The target was a translation initiation factor, or possibly one domain of it: MKKKLISGFPSDIKESIELIEREAQKIVVTTEKRSYGKTVTLISGIEEEVAKGVLKNLKKKLGCGGTYKNGAIELQGDHRDKIKKILVEEGFKEENIEVE

The starting antibody Fv, numbered sequentially along each chain, was: VH: EVQLQESGPSLVKPSQTLSLTCSVTGDSVTSRHWSWIRKFPGNKLEYMGYISFSGSTDYHPSLKSRISITRDTSKNQYYLQLNSVTTEDTATYYCARHSMPYWGQGTSVTVSS VL: DIVLTQSPATLSVTPGDSVSLSCRASQSVGSHLHWYQQKSHESPRLLIKYATTLESGIPSRFSGSGSGTDFTLSINSVETEDFGMYFCQQRKDTLRTFGGGTKLEIK

Structure prediction before any mutation:
């Protein structure tokens, strides 16, 4: 059975909306102190539907643990010096990324 | 455009509680960490603490026993309470977004009998 | 606790002089060191972020250098509007700290 490939309009429109949303997303990168003086990096403003893929790539590139909770990506350690470059490679606009 | 505005009393008696409000426009108190800072006579700045976008807080160690930072998301405001004030708490108090290019204009608070 | 030590405490200059202000951290803050100006009766104004990056709208006569523990704010040809207090701030810790400040005053 041929999978009904939508001739581009619904699929192209969805891809365009996702690209616009990714390019328009306001992203904040910050830190939070946890127990025993440990630091986590928090990334907010990434739409939940794309956050899983972004988290997977961040964990791989940074060599750290992480999870998605409370509307934010949480990474073990302080990764503020590297995050902006990685997110720009994912297609987010540098001008929309604020590192605190 | 992000704007912050402090409000509250300019005079507080020793042993009372200092309560200040920061009203935020152009951003959401749930999208950022938000800070309180004060400037003492003599031009020394002290970072007092912040409330995170999730509502958790962290405070300067010297203030932990008597400071509270809270928020009201429906009013887009966050608050400072400082208990048991002394004359050493006389300062100009600022609210600021955690990244700190955006500051309120500051409010002068005198603690005096 | 990260202590920031600014020197000198006061710097008296004539407009047109070039100056350097020092900030030293008690432990490495990497590039997480920021510079503020505060004029009388004004809120602090961010000048330099991440040790070296000029904030939008700040004149190019301001520049920052350094990393780790030793940082410098430079003002090339001081103008009359530059007099006031200068503070460094570390953002290595989520709880920020400020240096004690340098007062730039007219000679």
């Amino acid at each position: 059975m041929k999978k009904k490939l939508i001739s581009g309009f619904p699929s192209d429109i969805k891809e365009s909306i996702e690209l616009i949303e990714r390019e328009a997303q306001k992203i904040v990168v910050t830190t939070e102190k946890r127990s025993y003086g440990k630091t986590v990096t928090l990334i907010s403003g990434i739409e939940e539907e794309v956050a899983k893929g972004v988290l997977k790539n961040l964990k791989k590139k940074l060599g750290c643990g992480g999870t998605y909770k409370n509307g934010a990506i949480e990474l073990q350690g302080d990764h503020r010096d590297k995050i902006k470059k990685i997110l720009v490679e994912e297609g987010f606009k540098e001008e929309n990324i604020e590192v605190e | 455009e992000v704007q912050l505005q402090e409000s509250g009393p300019s005079l507080v008696k020793p042993s009372q509680t200092l309560s200040l409000t920061c009203s935020v426009t152009g951003d959401s108190v749930t999208s950022r960490h938000w800070s309180w800072i004060r400037k003492f006579p003599g031009n020394k700045l002290e970072y007092m603490g912040y409330i995170s976008f999730s509502g958790s807080t962290d405070y300067h160690p010297s203030l932990k026993s008597r400071i509270s930072i809270t928020r009201d998301t429906s009013k887009n405001q966050y608050y400072l309470q400082l208990n048991s004030v002394t004359t050493e708490d006389t300062a100009t108090y600022y609210c600021a977004r955690h990244s700190m290019p955006y500051w309120g204009q500051g409010t002068s608070v005198t603690v005096s009998s | 606790d990260i202590v920031l030590t600014q020197s000198p405490a006061t710097l008296s200059v004539t407009p047109g002089d070039s100056v350097s202000l020092s900030c030293r951290a008690s432990q490495s803050v990497g590039s997480h060191l920021h510079w503020y100006q505060q004029k009388s009766h004004e809120s602090p104004r961010l000048l330099i972020k991440y040790a070296t990056t000029l904030e939008s709208g700040i004149p190019s006569r301001f520049s920052g250098s350094g990393s780790g523990t030793d940082f410098t704010l430079s003002i090339n040809s001081v103008e009359t509007e530059d007099f006031g207090m200068y503070f460094c701030q570390q953002r290595k810790d989520t709880l920020r700290t400020f240096g004690g400040g340098t007062k730039l005053e007219i000679k």

All structures and statements about binding here came from prediction, not from experiment.

## Round 1: light 31 and 50

Light Ser31Ile and Tyr50Phe together made the modelled interaction much weaker, and the starting design was kept. Light Tyr50, in CDR-L2, had rested against target Val99 and hydrogen-bonded to its backbone, while light Ser31 only grazed target Asp81. Phenylalanine keeps the ring but lacks the hydroxyl, so losing that bond was a plausible cause. The variant could not be placed reliably, however, leaving its contacts unknown.

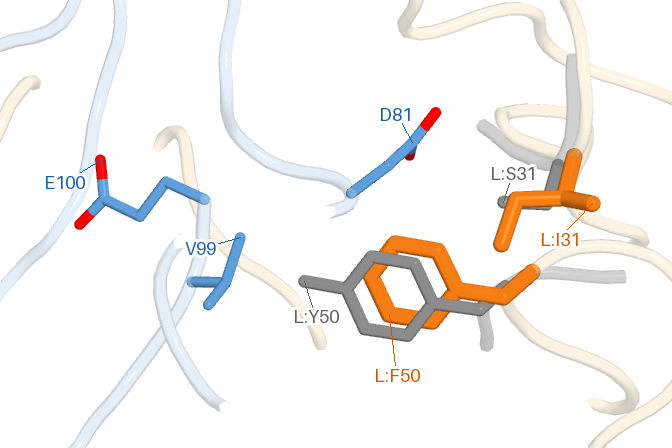
Light Tyr50Phe and Ser31Ile are shown near target Asp81, Val99 and Glu100, with old side chains in gray, new ones in orange and target residues in blue. Each close-up shows one of several predicted models, with close polar atoms joined by dashes; the description keeps to bonds found in a majority of the models.

## Round 2: heavy 56 and 98, light 96

With heavy Ser56Asn, heavy His98Thr and light Arg96Tyr, the design underperformed in silico and was dropped. Heavy Ser56 had hydrogen-bonded to target Glu32, and heavy His98 had brushed target Thr30 and Glu100. Light Arg96 had bonded to the backbone of target Glu100, but lay close to the like charge of target Arg80. No dependable binding arrangement emerged to show which change mattered.

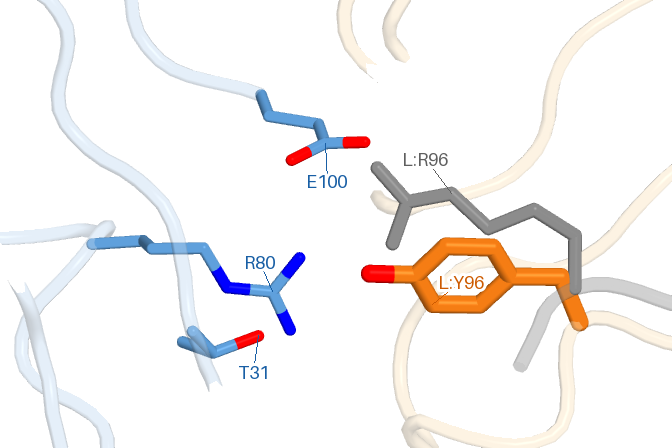
Light Arg96Tyr is shown with target Thr31, Arg80 and Glu100.

## Round 3: heavy 53 and 54, light 96

The calculation favored heavy Phe53Leu, heavy Ser54Thr and light Arg96Tyr, which were carried forward. In CDR-H2, the smaller heavy Leu53 kept the hydrophobic contact with target Leu42 but gave up target Ala72. Heavy Thr54 hydrogen-bonded to target Glu32, where serine had made no steady contact, and heavy Ser52 settled against the same glutamate.

Light Tyr96 scarcely reached target Glu100, but removed the positive charge beside target Arg80. Better contact around the glutamate and less repulsion may have outweighed the losses, which included the salt bridge from heavy Arg97 to target Glu98 and a hydrogen bond from light Thr94 to target Thr31.

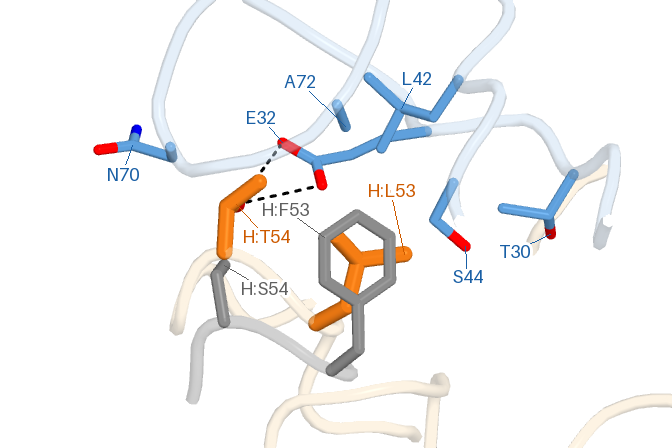
Heavy Phe53Leu and Ser54Thr are shown with target Thr30, Glu32, Leu42 and Ala72.

## Round 4: heavy 52, 53 and 99

The predicted effect of heavy Ser52Thr, Leu53Tyr and Ser99Ala was strongly negative, so none was kept. Heavy Ser52 and Ser99 had hydrogen-bonded to target Glu32 and Glu100, respectively. Alanine has no hydroxyl to offer, while threonine and tyrosine may have crowded CDR-H2 near target Glu32 and Leu42. These remained guesses, because the model found no convincing placement.

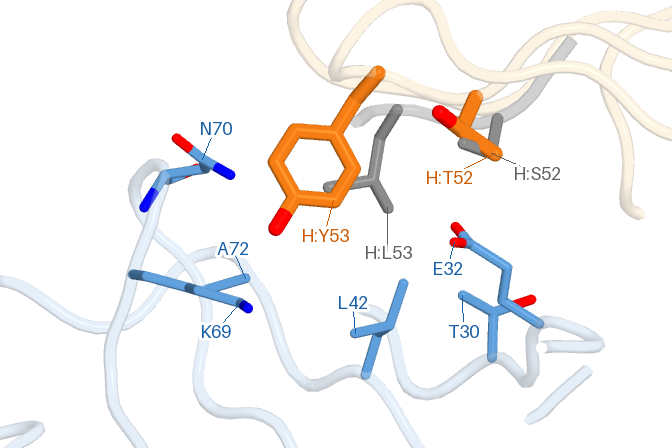
Heavy Leu53Tyr and Ser52Thr are shown near target Glu32, Leu42 and Ala72, with the variant laid onto the earlier design's pose.

## Round 5: heavy 99 and light 50

Heavy Ser99Glu with light Tyr50Ala was predicted to be very harmful and was rejected. The first replaced a hydrogen-bond donor to target Glu100 with a carboxylate that would be expected to repel it. The second removed the ring and hydroxyl that had engaged target Val99. Either could explain why the complex was no longer modelled with confidence.

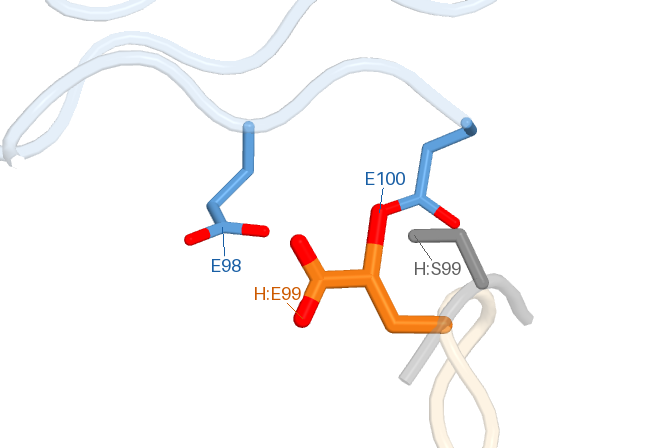
Heavy Ser99Glu is shown beside target Glu98 and Glu100.

## Round 6: heavy 56

Heavy Ser56Asn alone strengthened the modelled interaction, giving a new best design so far. Asparagine preserved the hydrogen bond to target Glu32 and also nestled against that residue, probably because its amide reaches farther than a serine hydroxyl. Heavy Arg97 regained its salt bridge to target Glu98, although heavy Met100 and light Tyr50 lost their packing against target Glu98 and Val99, respectively.

Two of the changes from round 2 had now been accepted. That cast suspicion on the third, heavy His98Thr, though the surrounding sequence had differed.

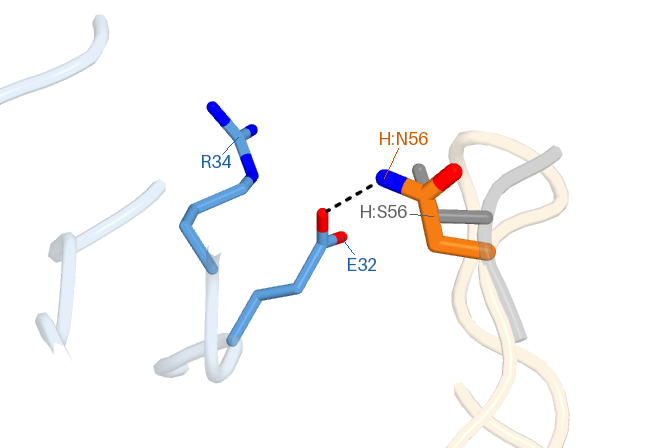
Heavy Ser56Asn is shown with target Glu32 and Arg34.

## Round 7: heavy 32, 50 and 54, light 91

A variant with heavy Arg32Tyr, Tyr50Asn and Thr54Ser plus light Arg91Tyr underperformed badly in silico and was set aside, its position on the target uncertain. Heavy Arg32, in CDR-H1, had lain against target Val28 and formed salt bridges with target Glu98 and Glu100, which neutral tyrosine cannot do. Heavy Thr54 had bonded to target Glu32, heavy Tyr50 had been only marginally involved, and light Arg91 had reached target Arg80 through its own backbone. The lost charge pairing was a likely contributor, but was not tested separately.

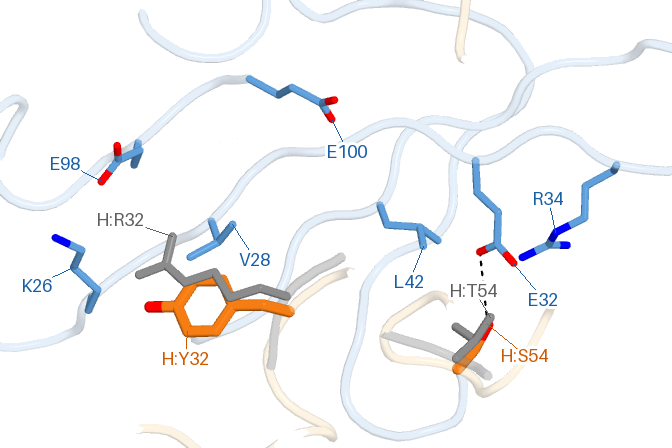
Heavy Arg32Tyr and Thr54Ser are shown with target residues including Val28, Glu32, Glu98 and Glu100.

## Round 8: light 32 and 96

Light His32Tyr and Tyr96Gly were predicted to be helpful, and both were adopted. In CDR-L1, tyrosine kept the histidine's contact with target Arg80 and hydrogen bond to target Asp81, while its longer side chain added packing against the aspartate. Neither residue at light 96 touched the target steadily, but removing the ring may have let its neighbors settle. Light Thr94 now hydrogen-bonded to target Thr31, and heavy His98 lay against target Glu100, although the heavy Arg97 salt bridge disappeared again.

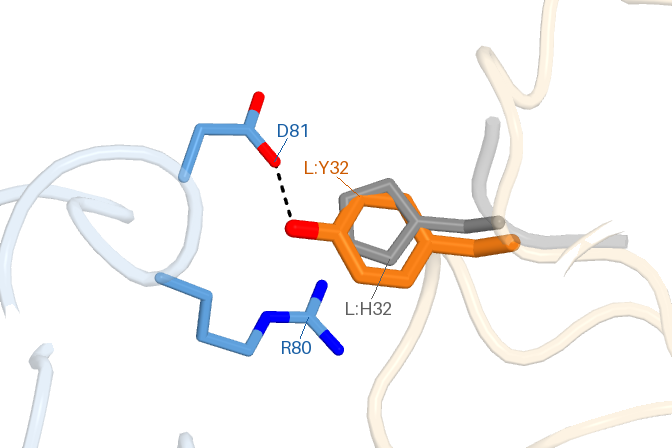
Light His32Tyr is shown with target Arg80 and Asp81.

## Round 9: light 55

On its own, light Glu55Leu was disfavored by the calculation and was not retained. This CDR-L2 position made no steady target contact with either side chain, and nearby light Tyr50 actually gained a hydrogen bond to the backbone of target Glu100. The contacts did not explain the result.

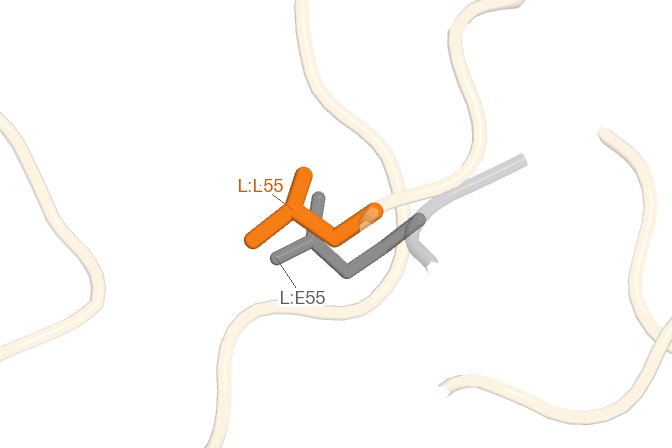
Light Glu55Leu is shown, with no target residue close enough to be drawn.

## Round 10: heavy 53, 56 and 100, light 55

The modelled interaction became far weaker with heavy Leu53Phe, Asn56Ser and Met100Leu plus light Glu55Leu, so the round 8 design stood. Heavy Met100 and light Glu55 had made no lasting contact with the target. The other changes restored starting residues in CDR-H2, returning a ring beside target Leu42 and reversing the asparagine's gain at target Glu32. Those reversals plausibly contributed, but no trustworthy complex was available to check.

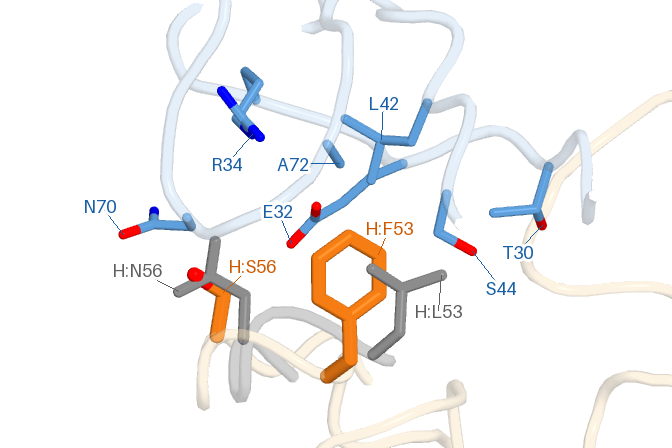
Heavy Leu53Phe and Asn56Ser are shown with target residues including Glu32, Arg34, Leu42 and Ala72.

## Round 11: heavy 50 and 101, light 29 and 55

Combining heavy Tyr50Leu and Pro101Lys with light Val29Ile and Glu55Leu outperformed the best design so far in silico, and all four were kept. None of the new side chains contacted the target steadily, and heavy Tyr50's hydrogen bond to the backbone of target Lys33 was gone.

The effect seemed indirect. Heavy Arg97 paired with target Glu98 again, while light Tyr50 rested against target Val99 and bonded to the backbone of target Glu100. Meanwhile, heavy Ser99 lost its bond to target Glu100, and light Tyr32 let go of target Asp81. No single change could be credited, particularly light Glu55Leu, which had been disfavored alone.

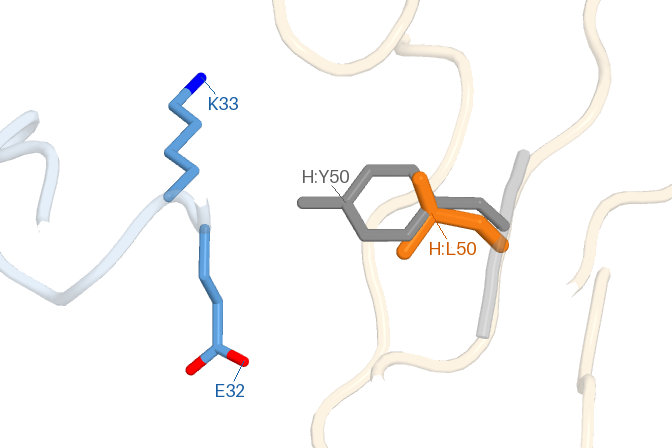
Heavy Tyr50Leu is shown with target Glu32 and Lys33.

## Round 12: heavy 52 and light 32

Heavy Ser52Asn and light Tyr32Asp had a large negative predicted effect and were discarded. Heavy Ser52 had fitted against target Glu32 and hydrogen-bonded to it, perhaps leaving little room for asparagine. Light Tyr32 had offered target Arg80 a broad ring. Aspartate might in principle pair with arginine, but it removed that surface and put negative charge near target Asp81. The resulting arrangement was too uncertain to interpret.

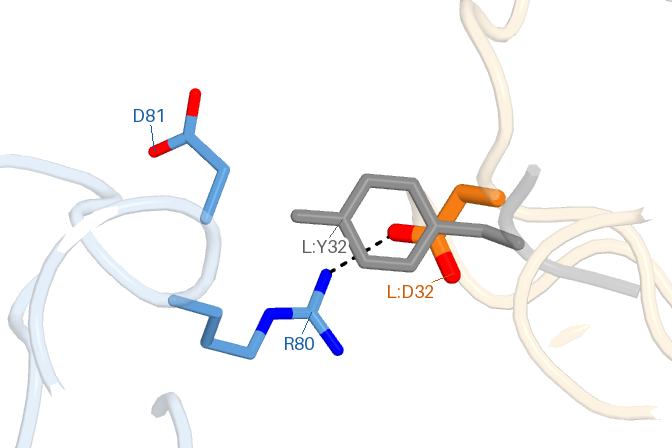
Light Tyr32Asp is shown with target Arg80 and Asp81.

## Round 13: heavy 53 and light 96

The calculation strongly disfavored heavy Leu53Phe with light Gly96Tyr, and neither went forward. Phenylalanine reached target Ala72 as well as Leu42, but heavy Ser52 and Thr54 lost their hydrogen bonds to target Glu32. Light Tyr96 only skimmed target Thr31, and light Thr94 lost its bond to that residue. The added bulk appeared to buy a little contact at the expense of neighboring polar interactions.

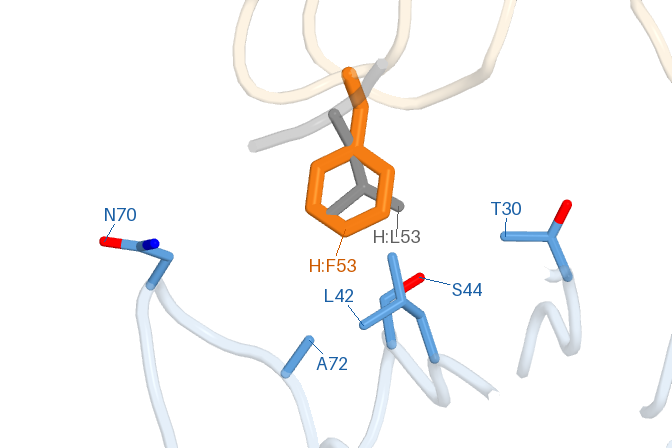
Heavy Leu53Phe is shown with target Thr30, Leu42, Ser44 and Ala72.

## Round 14: heavy 53 and light 50

With heavy Leu53Tyr and light Tyr50Ile, the design markedly underperformed in silico and was rejected. Like phenylalanine, heavy Tyr53 spanned target Leu42 and Ala72, and again heavy Ser52 and Thr54 lost their bonds to target Glu32. Heavy Asn56 also lost its packing there. The repetition suggested that a ring at heavy 53 displaced the loop from the glutamate. Light Ile50, meanwhile, kept none of the tyrosine's contacts with target Val99 and Glu100.

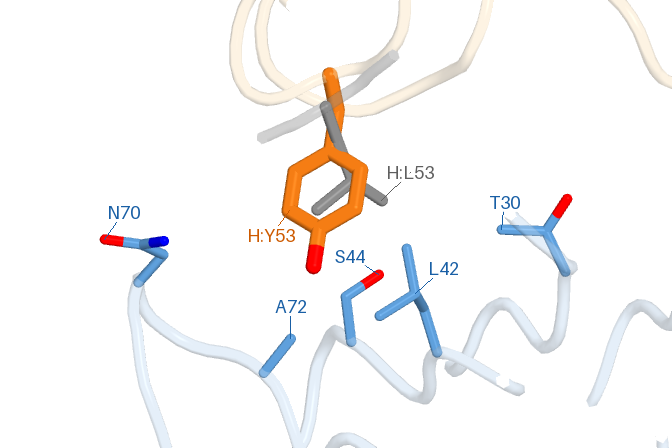
Heavy Leu53Tyr is shown with target Thr30, Leu42, Ser44 and Ala72.

## Round 15: light 32, 50 and 91

Light Tyr32Leu, Tyr50Glu and Arg91Phe were together predicted to be very harmful and were not adopted. Light Glu50 formed a salt bridge with target Lys84 in place of the tyrosine's contacts with target Val99 and Glu100, and light Leu32 made only glancing contact with target Arg80. Light Phe91 kept its backbone bond to that arginine and added packing against target Glu100. The new contacts apparently did not compensate for losing both tyrosines.

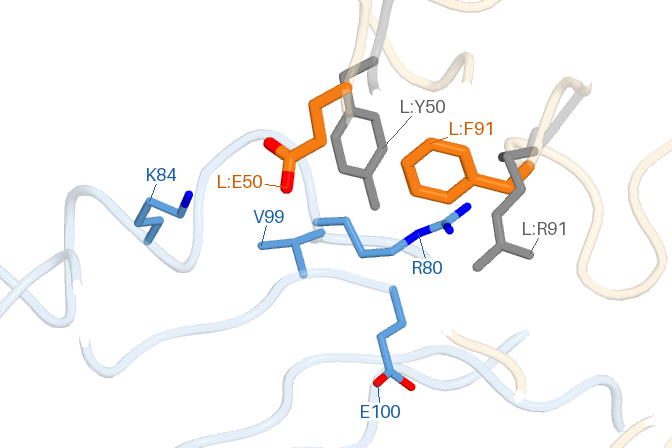
Light Tyr50Glu and Arg91Phe are shown with target Arg80, Lys84, Val99 and Glu100.

## The resulting design

The round 11 design was the best overall, with a confidently modelled interface and far stronger predicted binding than the start. It carried heavy Tyr50Leu, Phe53Leu, Ser54Thr, Ser56Asn and Pro101Lys, and light Val29Ile, His32Tyr, Glu55Leu and Arg96Gly.

Its sequence was: VH: EVQLQESGPSLVKPSQTLSLTCSVTGDSVTSRHWSWIRKFPGNKLEYMGLISLTGNTDYHPSLKSRISITRDTSKNQYYLQLNSVTTEDTATYYCARHSMKYWGQGTSVTVSS VL: DIVLTQSPATLSVTPGDSVSLSCRASQSIGSYLHWYQQKSHESPRLLIKYATTLLSGIPSRFSGSGSGTDFTLSINSVETEDFGMYFCQQRKDTLGTFGGGTKLEIK

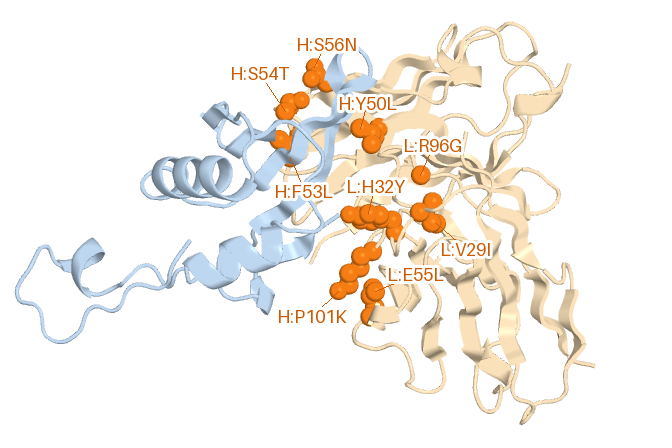
The final complex is shown with the target in pale blue, the binder in pale orange and side chains that differ from the start as orange spheres.

## What the predictions favored

Around target Glu32, the predictions favored compact, neutral hydrogen-bond donors: heavy Ser52, Thr54 and Asn56, the last supported by a change made alone. Among them, leucine at heavy 53 covered target Leu42 without the apparent cost of a ring.

The acidic end of the target, Glu98 and Glu100, suited positive charge from heavy Arg32 and Arg97, with heavy His98 and Ser99 alongside. Light Tyr50 supplied a ring for target Val99 and hydrogen bonding to the adjoining backbone. Every variant replacing it fared much worse in the calculation, though always with other changes present. Target Arg80 was met by the ring of light Tyr32 and the backbones of light Arg91 and Lys92. Target Thr31 was held by heavy His33 and the hydroxyl-bearing light Thr94, with glycine at light 96 apparently leaving room.

With the caution that most changes came in groups, the predictions argued against enlarging heavy 52 or 53, placing acidic side chains beside the target's carboxylates, restoring bulk at light 96, and giving up the tyrosines at light 32 and 50 for an isolated new contact.